# Reshaping a minibinder for Stage V sporulation protein S

The target was Stage V sporulation protein S from Moorella.

Target sequence: MDVLKVSASTDPSKLSGAISAVVRGSGEVAVTAMGAQAVFNAVRGIAIARGRALVEGSDFDVKFMFRPLRLDGGDRERSAIKFVVKKVDAAAE

Starting binder: RLSERDARFVFRLLSRIRRELREEAGEEGGEEREIFEEEFEEIFAAAWEFVKEEDPDLPALLA

Predicted starting complex, target first:
């Protein structure tokens, strides 16, 4: 499963494009965000991508989990969220 | 500007995260967790104010 990393400076619109592309190809994507601003950016990117998927007849099933992550260098753990986004059919028919 | 549909989704997902963050407060955490919780509450409050400006009735439906 592909993983997209999100930061406080990530553009949600560009992120949504990346989410849509990966989900179109494999049906799922993981999104990791460290820190509250990054989490907000991730949620916005997922929402935009979901809106696009709805137009195409799909929806997203979104799960999340809190994960401690080590920063590069390994001396501190920071709180992070990992989102798992899976494409599902919006309609039975 | 987010559509009402997208704003509703954002707020509901943030609300789920906020609830689980509070429920998983236990012996874990320390200073780093408390800072994250504080920052998240500020972002949540800002998102709520943004949603109210887009659709004054929407926050009541999502609460």
């Amino acid at each position: 499963m592909d993983v997209l990393k999100v930061s406080a400076s990530t553009d949600p619109s560009k992120l949504s494009g990346a989410i849509s592309a990966v989900v179109r190809g494999s049906g799922e994507v993981a999104v990791t965000a460290m820190g509250a601003q990054a989490v907000f950016n991730a949620v916005r990117g997922i929402a935009i991508a979901r809106g696009r998927a709805l137009v195409e007849g799909s929806d997203f099933d979104v799960k999340f989990m809190f994960r401690p992550l080590r920063l590069d260098g390994g001396d501190r753990e920071r709180s992070a969220i990992k989102f798992v986004v899976k494409k599902v059919d919006a309609a039975a028919e | 500007r987010l559509s009402e549909r997208d704003a509703r989704f954002v707020f509901r997902l943030l609300s789920r995260i906020r609830r689980e963050l509070r429920e998983e407060a236990g012996e874990e955490g320390g200073e780093e967790r408390e800072i994250f919780e504080e920052e998240f509450e500020e972002i949540f409050a800002a998102a709520w104010e943004f949603v109210k400006e887009e659709d004054p009735d929407l926050p009541a439906l999502l609460a």

All structures and binding outcomes here were predicted by computer rather than measured.

## D6→Y + E24→A

On the binder's first helix, D6 lay against target A47 and E24 against target F66. Predicted engagement of the target persisted essentially unchanged. Y6 added target I48, while A24 let go of F66. The starting design remained the incumbent, to be replaced only by a mutant that improved on it.

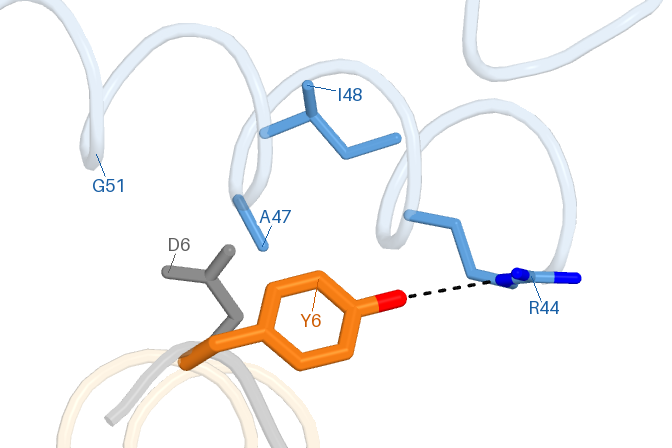
D6→Y beside target R44, A47, I48 and G51, with the old side chain gray, the new one orange and target residues blue. Each close-up shows one of several predicted models, with close polar atoms joined by dashes; the text counts only contacts that most of the models share.

## F9→I + L14→F

Binder F9 covered target I46, A47 and R50, and L14 met target F40 and V43. It would seem that these swaps left predicted affinity far lower. The mutant could not be placed reliably, so no contacts explained the loss.

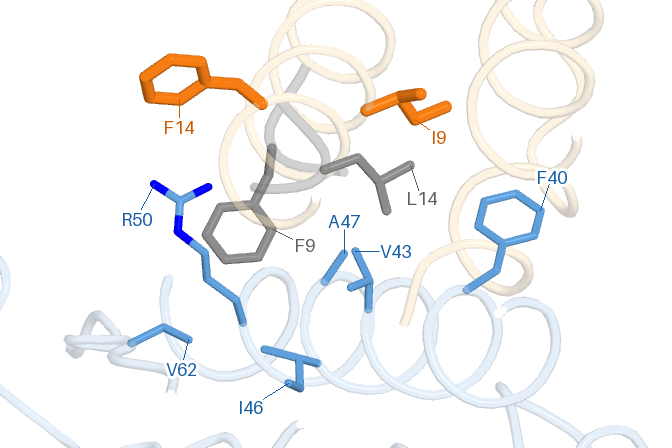
F9→I + L14→F laid onto the earlier design's pose, near target F40, V43, I46, A47 and R50.

## L14→Y + E39→D

Binder L14, against target F40 and V43, changed along with second-helix E39, which grazed target A36. With both swaps applied, modelled binding was reduced. The pose was uncertain, though burying a tyrosine hydroxyl against nonpolar residues may have been costly.

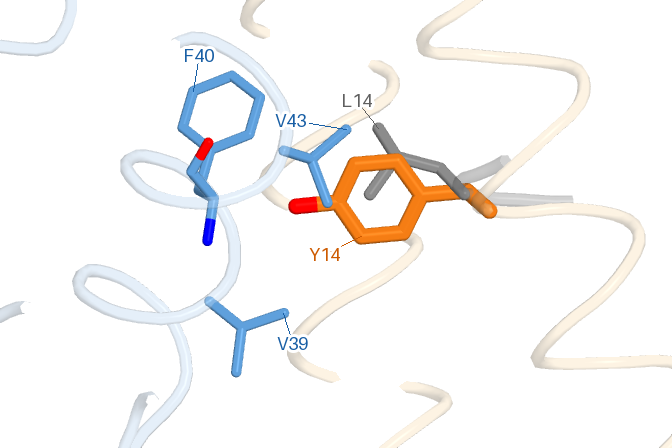
L14→Y beside target V39, F40 and V43.

## D6→A + I43→T

Binder D6 touched target A47, and I43 rested on target A36, Q37 and F40. Predicted binding resembled that of the incumbent. A6 kept its contact and T43 held only target A36, but binder F50 reached target F40 and R44, perhaps compensating.

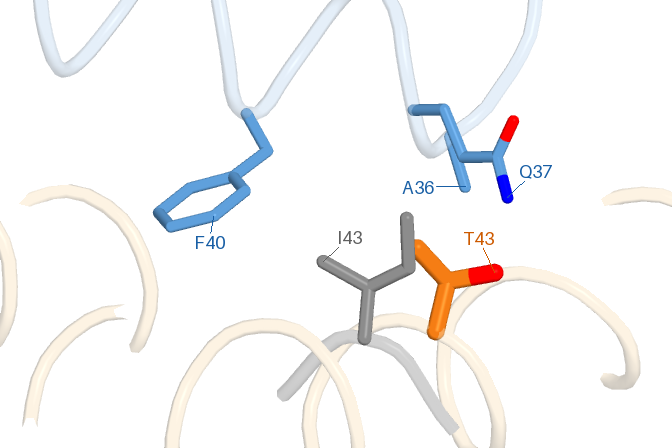
I43→T beside target A36, Q37 and F40.

## V10→W + I17→Y

Binder V10 sat on target V43, and I17 nestled among target F64, F66, I81 and F83. After these swaps, computed affinity was much lower. No dependable pose emerged; I suspect at least one ring was too large for its site.

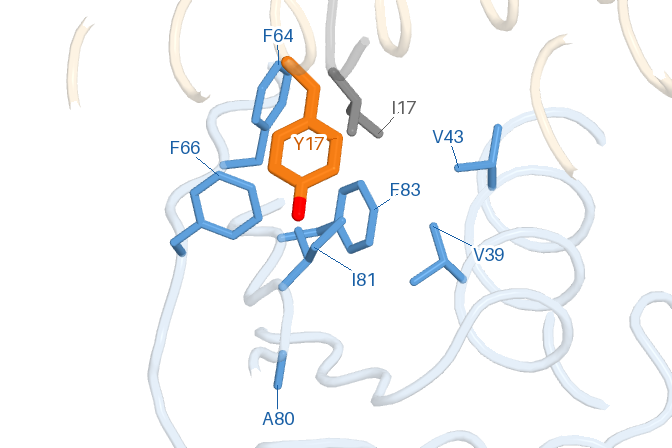
I17→Y among target F64, F66, I81 and F83.

## V10→I + A46→I

Binder V10 touched target V43, while A46 had no steady partner. I'd call this pair a predicted winner for binding, and it became the incumbent. I10 spanned target V43, R44 and A47, and binder I46 reached target A36, Q37 and F40. Modest aliphatic growth probably filled space along the target helix, although neither swap was tested alone.

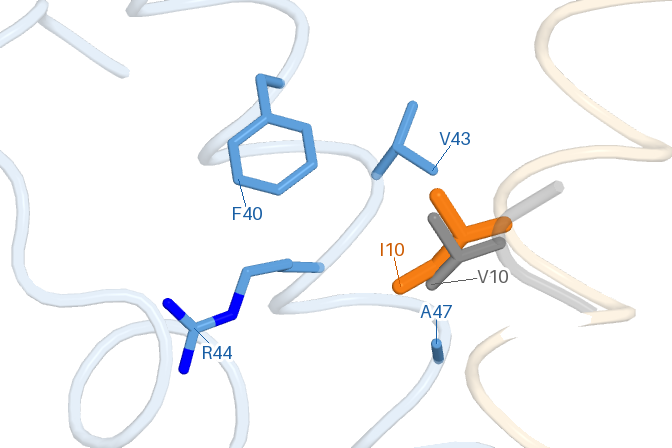
V10→I beside target F40, V43, R44 and A47.

## L14→V + E39→R

Binder L14 now only brushed target V39 and V43, and E39 skimmed target A36, R78 and S79. Predicted engagement waned. V14 grazed target V43, and R39 settled on target A36, which binder E42 and I46 both lost. Arginine may have displaced its neighbours or been repelled by target R78.

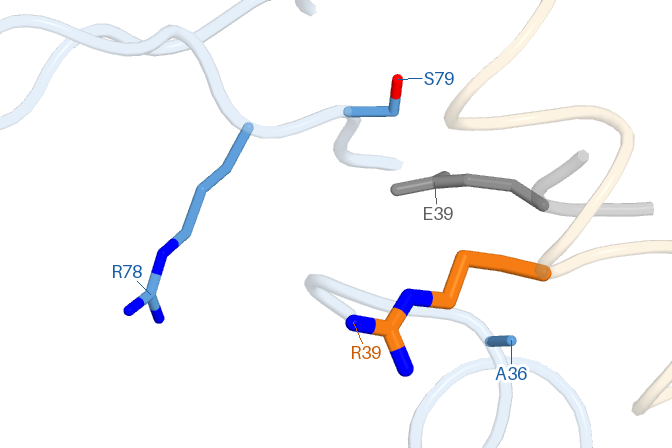
E39→R beside target A36, R78 and S79.

## D6→E + I35→V

Binder D6 lightly touched target A47, and I35 had no lasting contact. The swaps seemed to leave predicted affinity about where it was. V35 stayed free, while E6 formed a salt bridge with target R44. Such bridges often barely repay the cost of shedding water, which may have applied here.

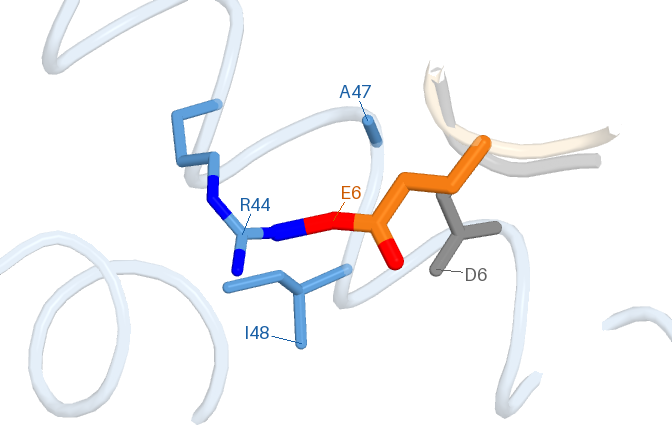
D6→E beside target R44, A47 and I48.

## I10→R + E20→H

Binder I10 lay across target V43, R44 and A47, and E20 against target F64. With these swaps applied, expected binding was sharply reduced. Both new residues kept those partners, but the pose shifted, parting binder R5 from target L54 and binder L13 from target F64. A long cation beside target R44 was a plausible culprit, though histidine could have contributed.

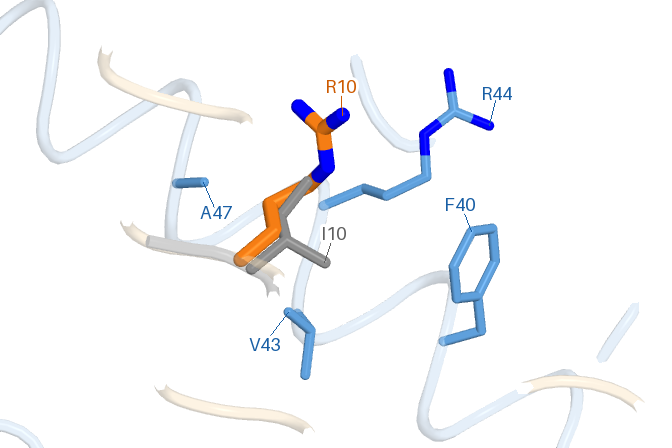
I10→R beside target F40, V43, R44 and A47.

## F9→Y + E39→F

Binder F9 covered target I46, A47 and R50, whereas E39 scarcely reached target A36, R78 and S79. Predicted binding surpassed that of the incumbent, and both swaps were kept. Y9 retained target A47 and R50, and F39 spread over target G35, A36, F66, S79 and I81. The ring probably filled a largely nonpolar hollow that suited glutamate poorly.

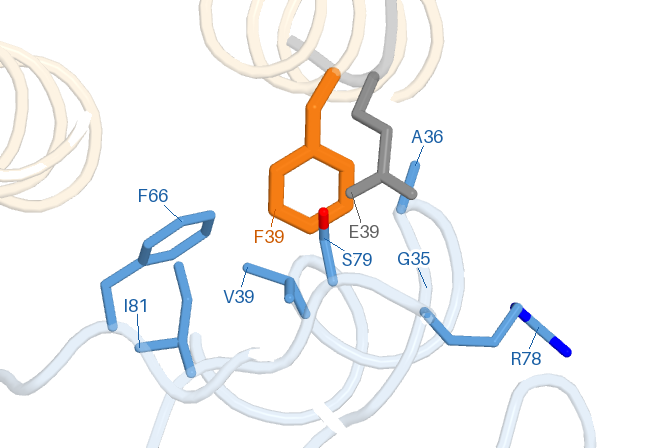
E39→F among target G35, A36, F66, S79 and I81.

## D6→I + F39→S

Binder D6 grazed target A47, and F39 occupied the hollow between target A36, F66 and I81. After these swaps, computed affinity was lower. I6 remained marginal, and S39 managed only a faint touch on target A36. Since position 6 had been so tolerant, losing the ring was the likelier cause.

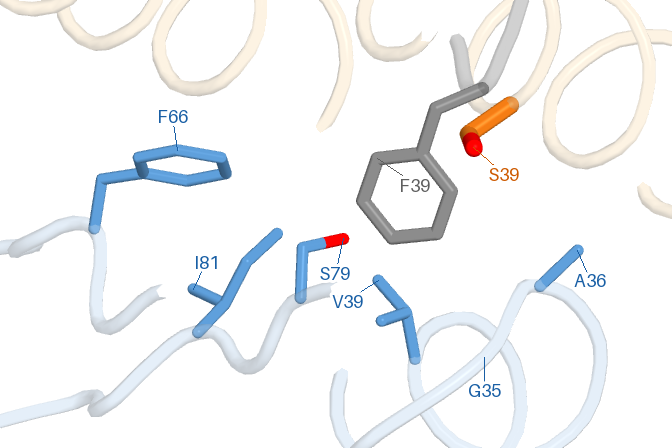
F39→S among target G35, A36, F66, S79 and I81.

## L14→F + E24→Q

Binder L14 met target V43, and E24 brushed target F66. I'd call this mutant neutral for predicted binding. F14 added target F40 and Q24 hydrogen-bonded to the target F66 backbone, but binder L13 lost target V43. Tolerance of F14 here cast suspicion on F9→I in the earlier pairing, albeit in a different background.

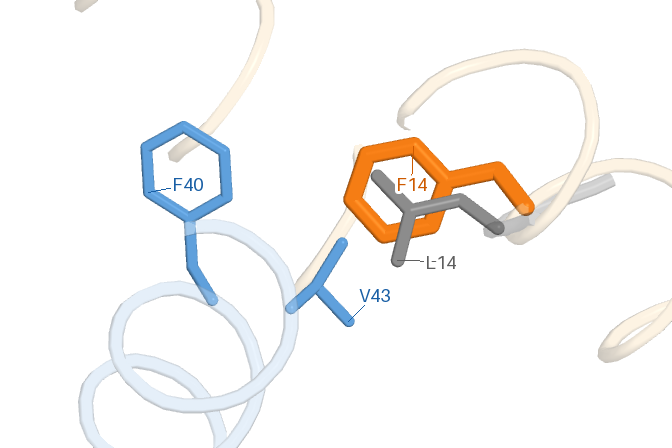
L14→F beside target F40 and V43.

## L13→Y + L21→F

Binder L13 bridged target V43 and F64, and L21 lay along target F64, M65 and F66. Modelled engagement weakened. Y13 touched target V43, V62 and F83, while F21 kept only target F66. Both had left target F64, suggesting that leucines fitted this strand better than rigid rings.

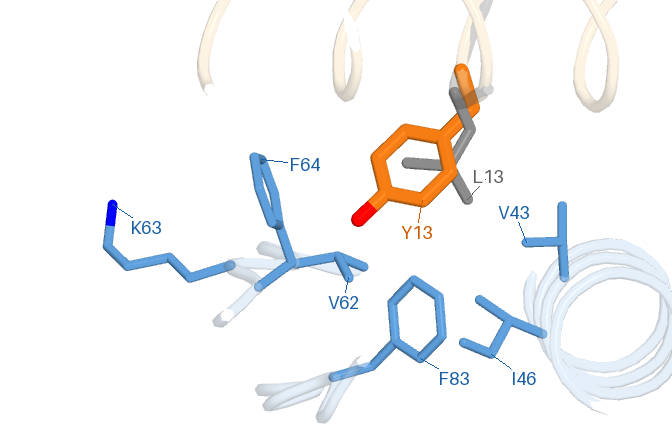
L13→Y among target V43, V62, F64 and F83.

## R12→M + L13→K

Binder R12 had no steady partner, while L13 sat between target V43 and F64. It would seem that this pair left predicted affinity far lower. M12 stayed unengaged, K13 only skimmed target V43 and V62, and binder R16 lost its hydrogen bond to the target V62 backbone. A charge in this greasy patch probably did the damage.

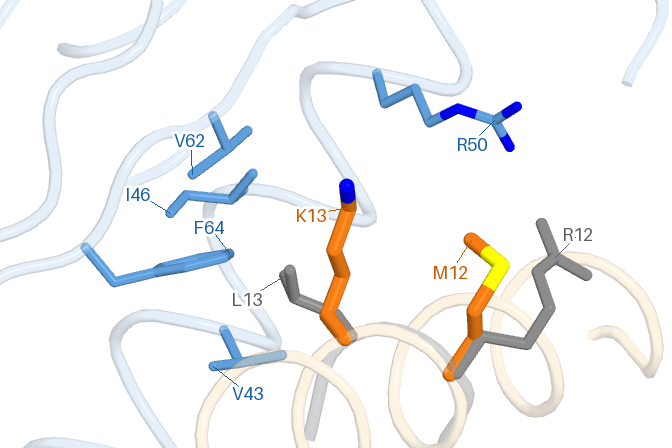
R12→M + L13→K near target V43, V62 and F64.

## I43→M + A47→L

Binder I43 rested on target A36 and V39, and binder A47 on target F40. With both swaps applied, modelled binding was greatly reduced. M43 kept only target V39, L47 still met target F40, and the binder's own F40 lost target I81. These small changes hardly explained the drop, though leucine may have crowded a gap sized for alanine.

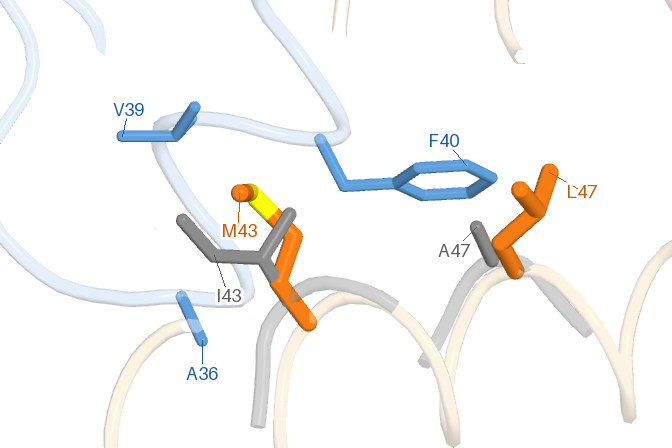
I43→M + A47→L beside target A36, V39 and F40.

## I17→R + E20→F

Binder I17 contacted target F64 and F83, and E20 leaned on the same F64. Predicted binding trailed far behind that of the incumbent. No trustworthy pose was found, but burying arginine in a hydrophobic cluster seemed the likeliest penalty.

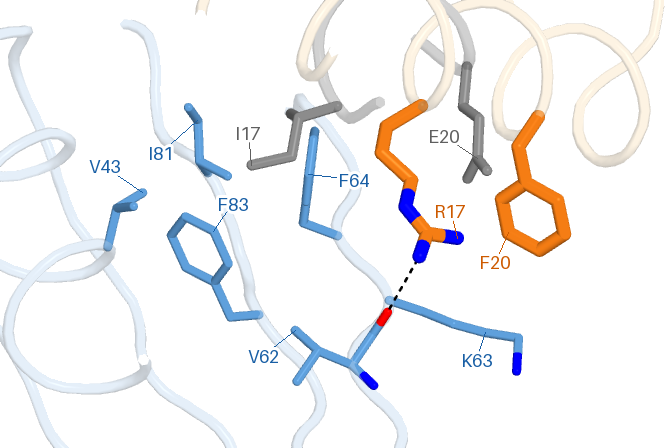
I17→R + E20→F near target F64, I81 and F83.

## E24→K + F36→L

Binder E24 grazed target F66, and binder F36 pressed against that ring. After these swaps, computed affinity was higher, and the mutant became the incumbent. K24 had no stable contact, L36 kept target F66, and binder E32 and I35 gained target P68. The smaller leucine may have let the second helix settle against that loop, though the charge reversal could also have helped.

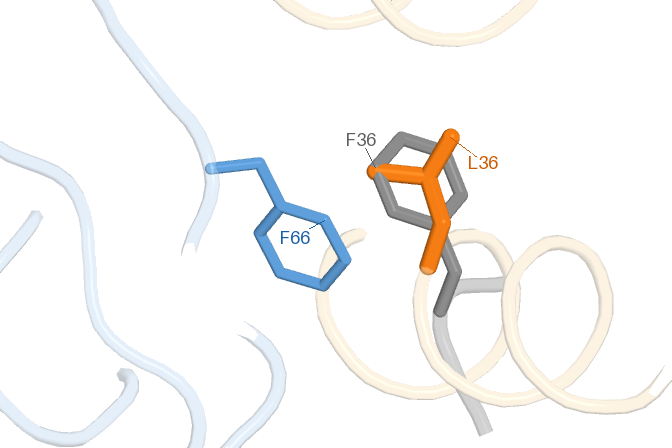
F36→L beside target F66.

## L21→S + I35→A

Binder L21 covered target F64 and F66, and I35 touched target P68. I'd call this pair a loser for predicted binding. S21 kept only target F66, and both A35 and binder E32 came away from target P68. Trimming these side chains presumably gave up useful nonpolar burial.

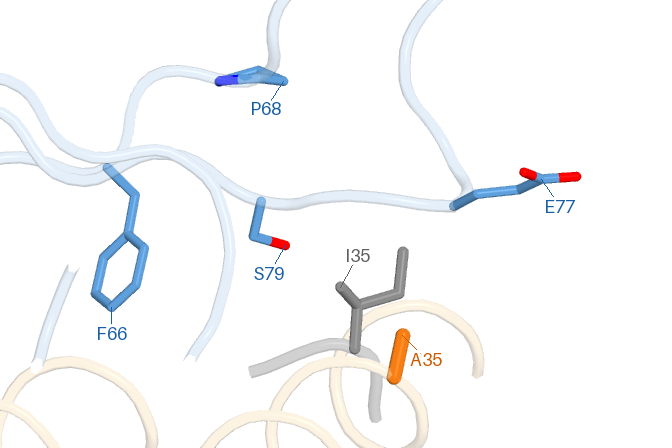
I35→A near target F66, P68, E77 and S79.

## E20→A + I43→T

Binder E20 lay on target F64, and I43 on target A36 and V39. Predicted engagement waned steeply. Both replacements kept their partners, yet binder L21 lost target F64, and binder E32 and I35 lost target P68. I43→T had been tolerated earlier, so either E20 mattered more than its contacts suggested or the remodelled interface depended more on isoleucine.

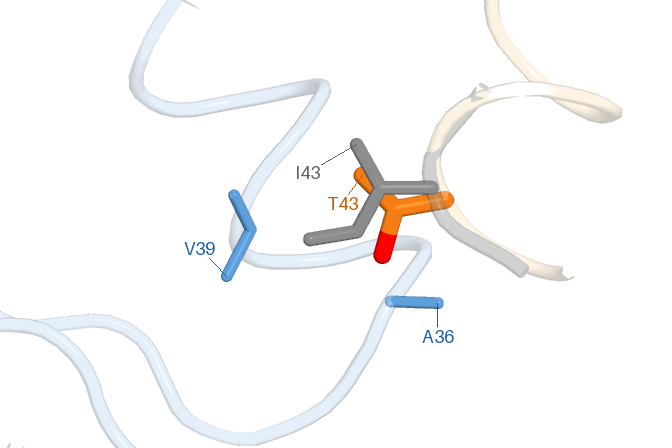
I43→T beside target A36 and V39.

## The final design and what the target wanted

The best design carried F9→Y + I10 in place of V10, together with E24→K + F36→L + E39→F + A46→I. It was predicted to bind far better than the start, through a confidently modelled interface.

Final binder: RLSERDARYIFRLLSRIRRELREKAGEEGGEEREILEEFFEEIFAIAWEFVKEEDPDLPALLA

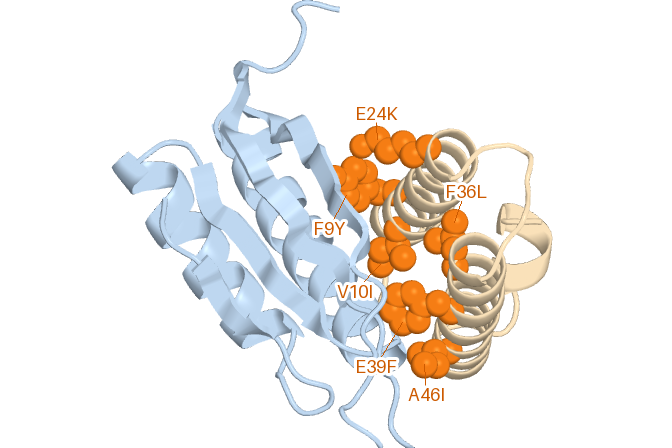
The final complex, with the target pale blue, the binder pale orange and side chains that differ from the start as orange spheres.

On the binder's first helix, the predictions favored an aromatic at 9 over target A47 and R50, then an aliphatic stripe of I10, L13, I17 and L21 running from target V43 to F64 and F66. Position 14 accepted leucine or phenylalanine. Binder R16 supplied a hydrogen bond to the target backbone, and E20 looked worth keeping, since every mutant replacing it fared far worse, though always with a second swap.

On the second helix, they favored phenylalanine at 39 in the hollow by target A36 and I81, with I35 and L36 against target P68 and F66. Isoleucines at 43 and 46 and a small alanine at 47 suited the target helix from A36 to F40.

The predictions argued against positive charge at binder positions 10, 13, 17 and 39, large rings at 10, 13, 17 and 21, and serine at 21 or 39, all inferred from paired swaps. Extra polar contacts at 6 and 24 brought no evident gain. Above all, they favored nonpolar side chains sized to fit their sites.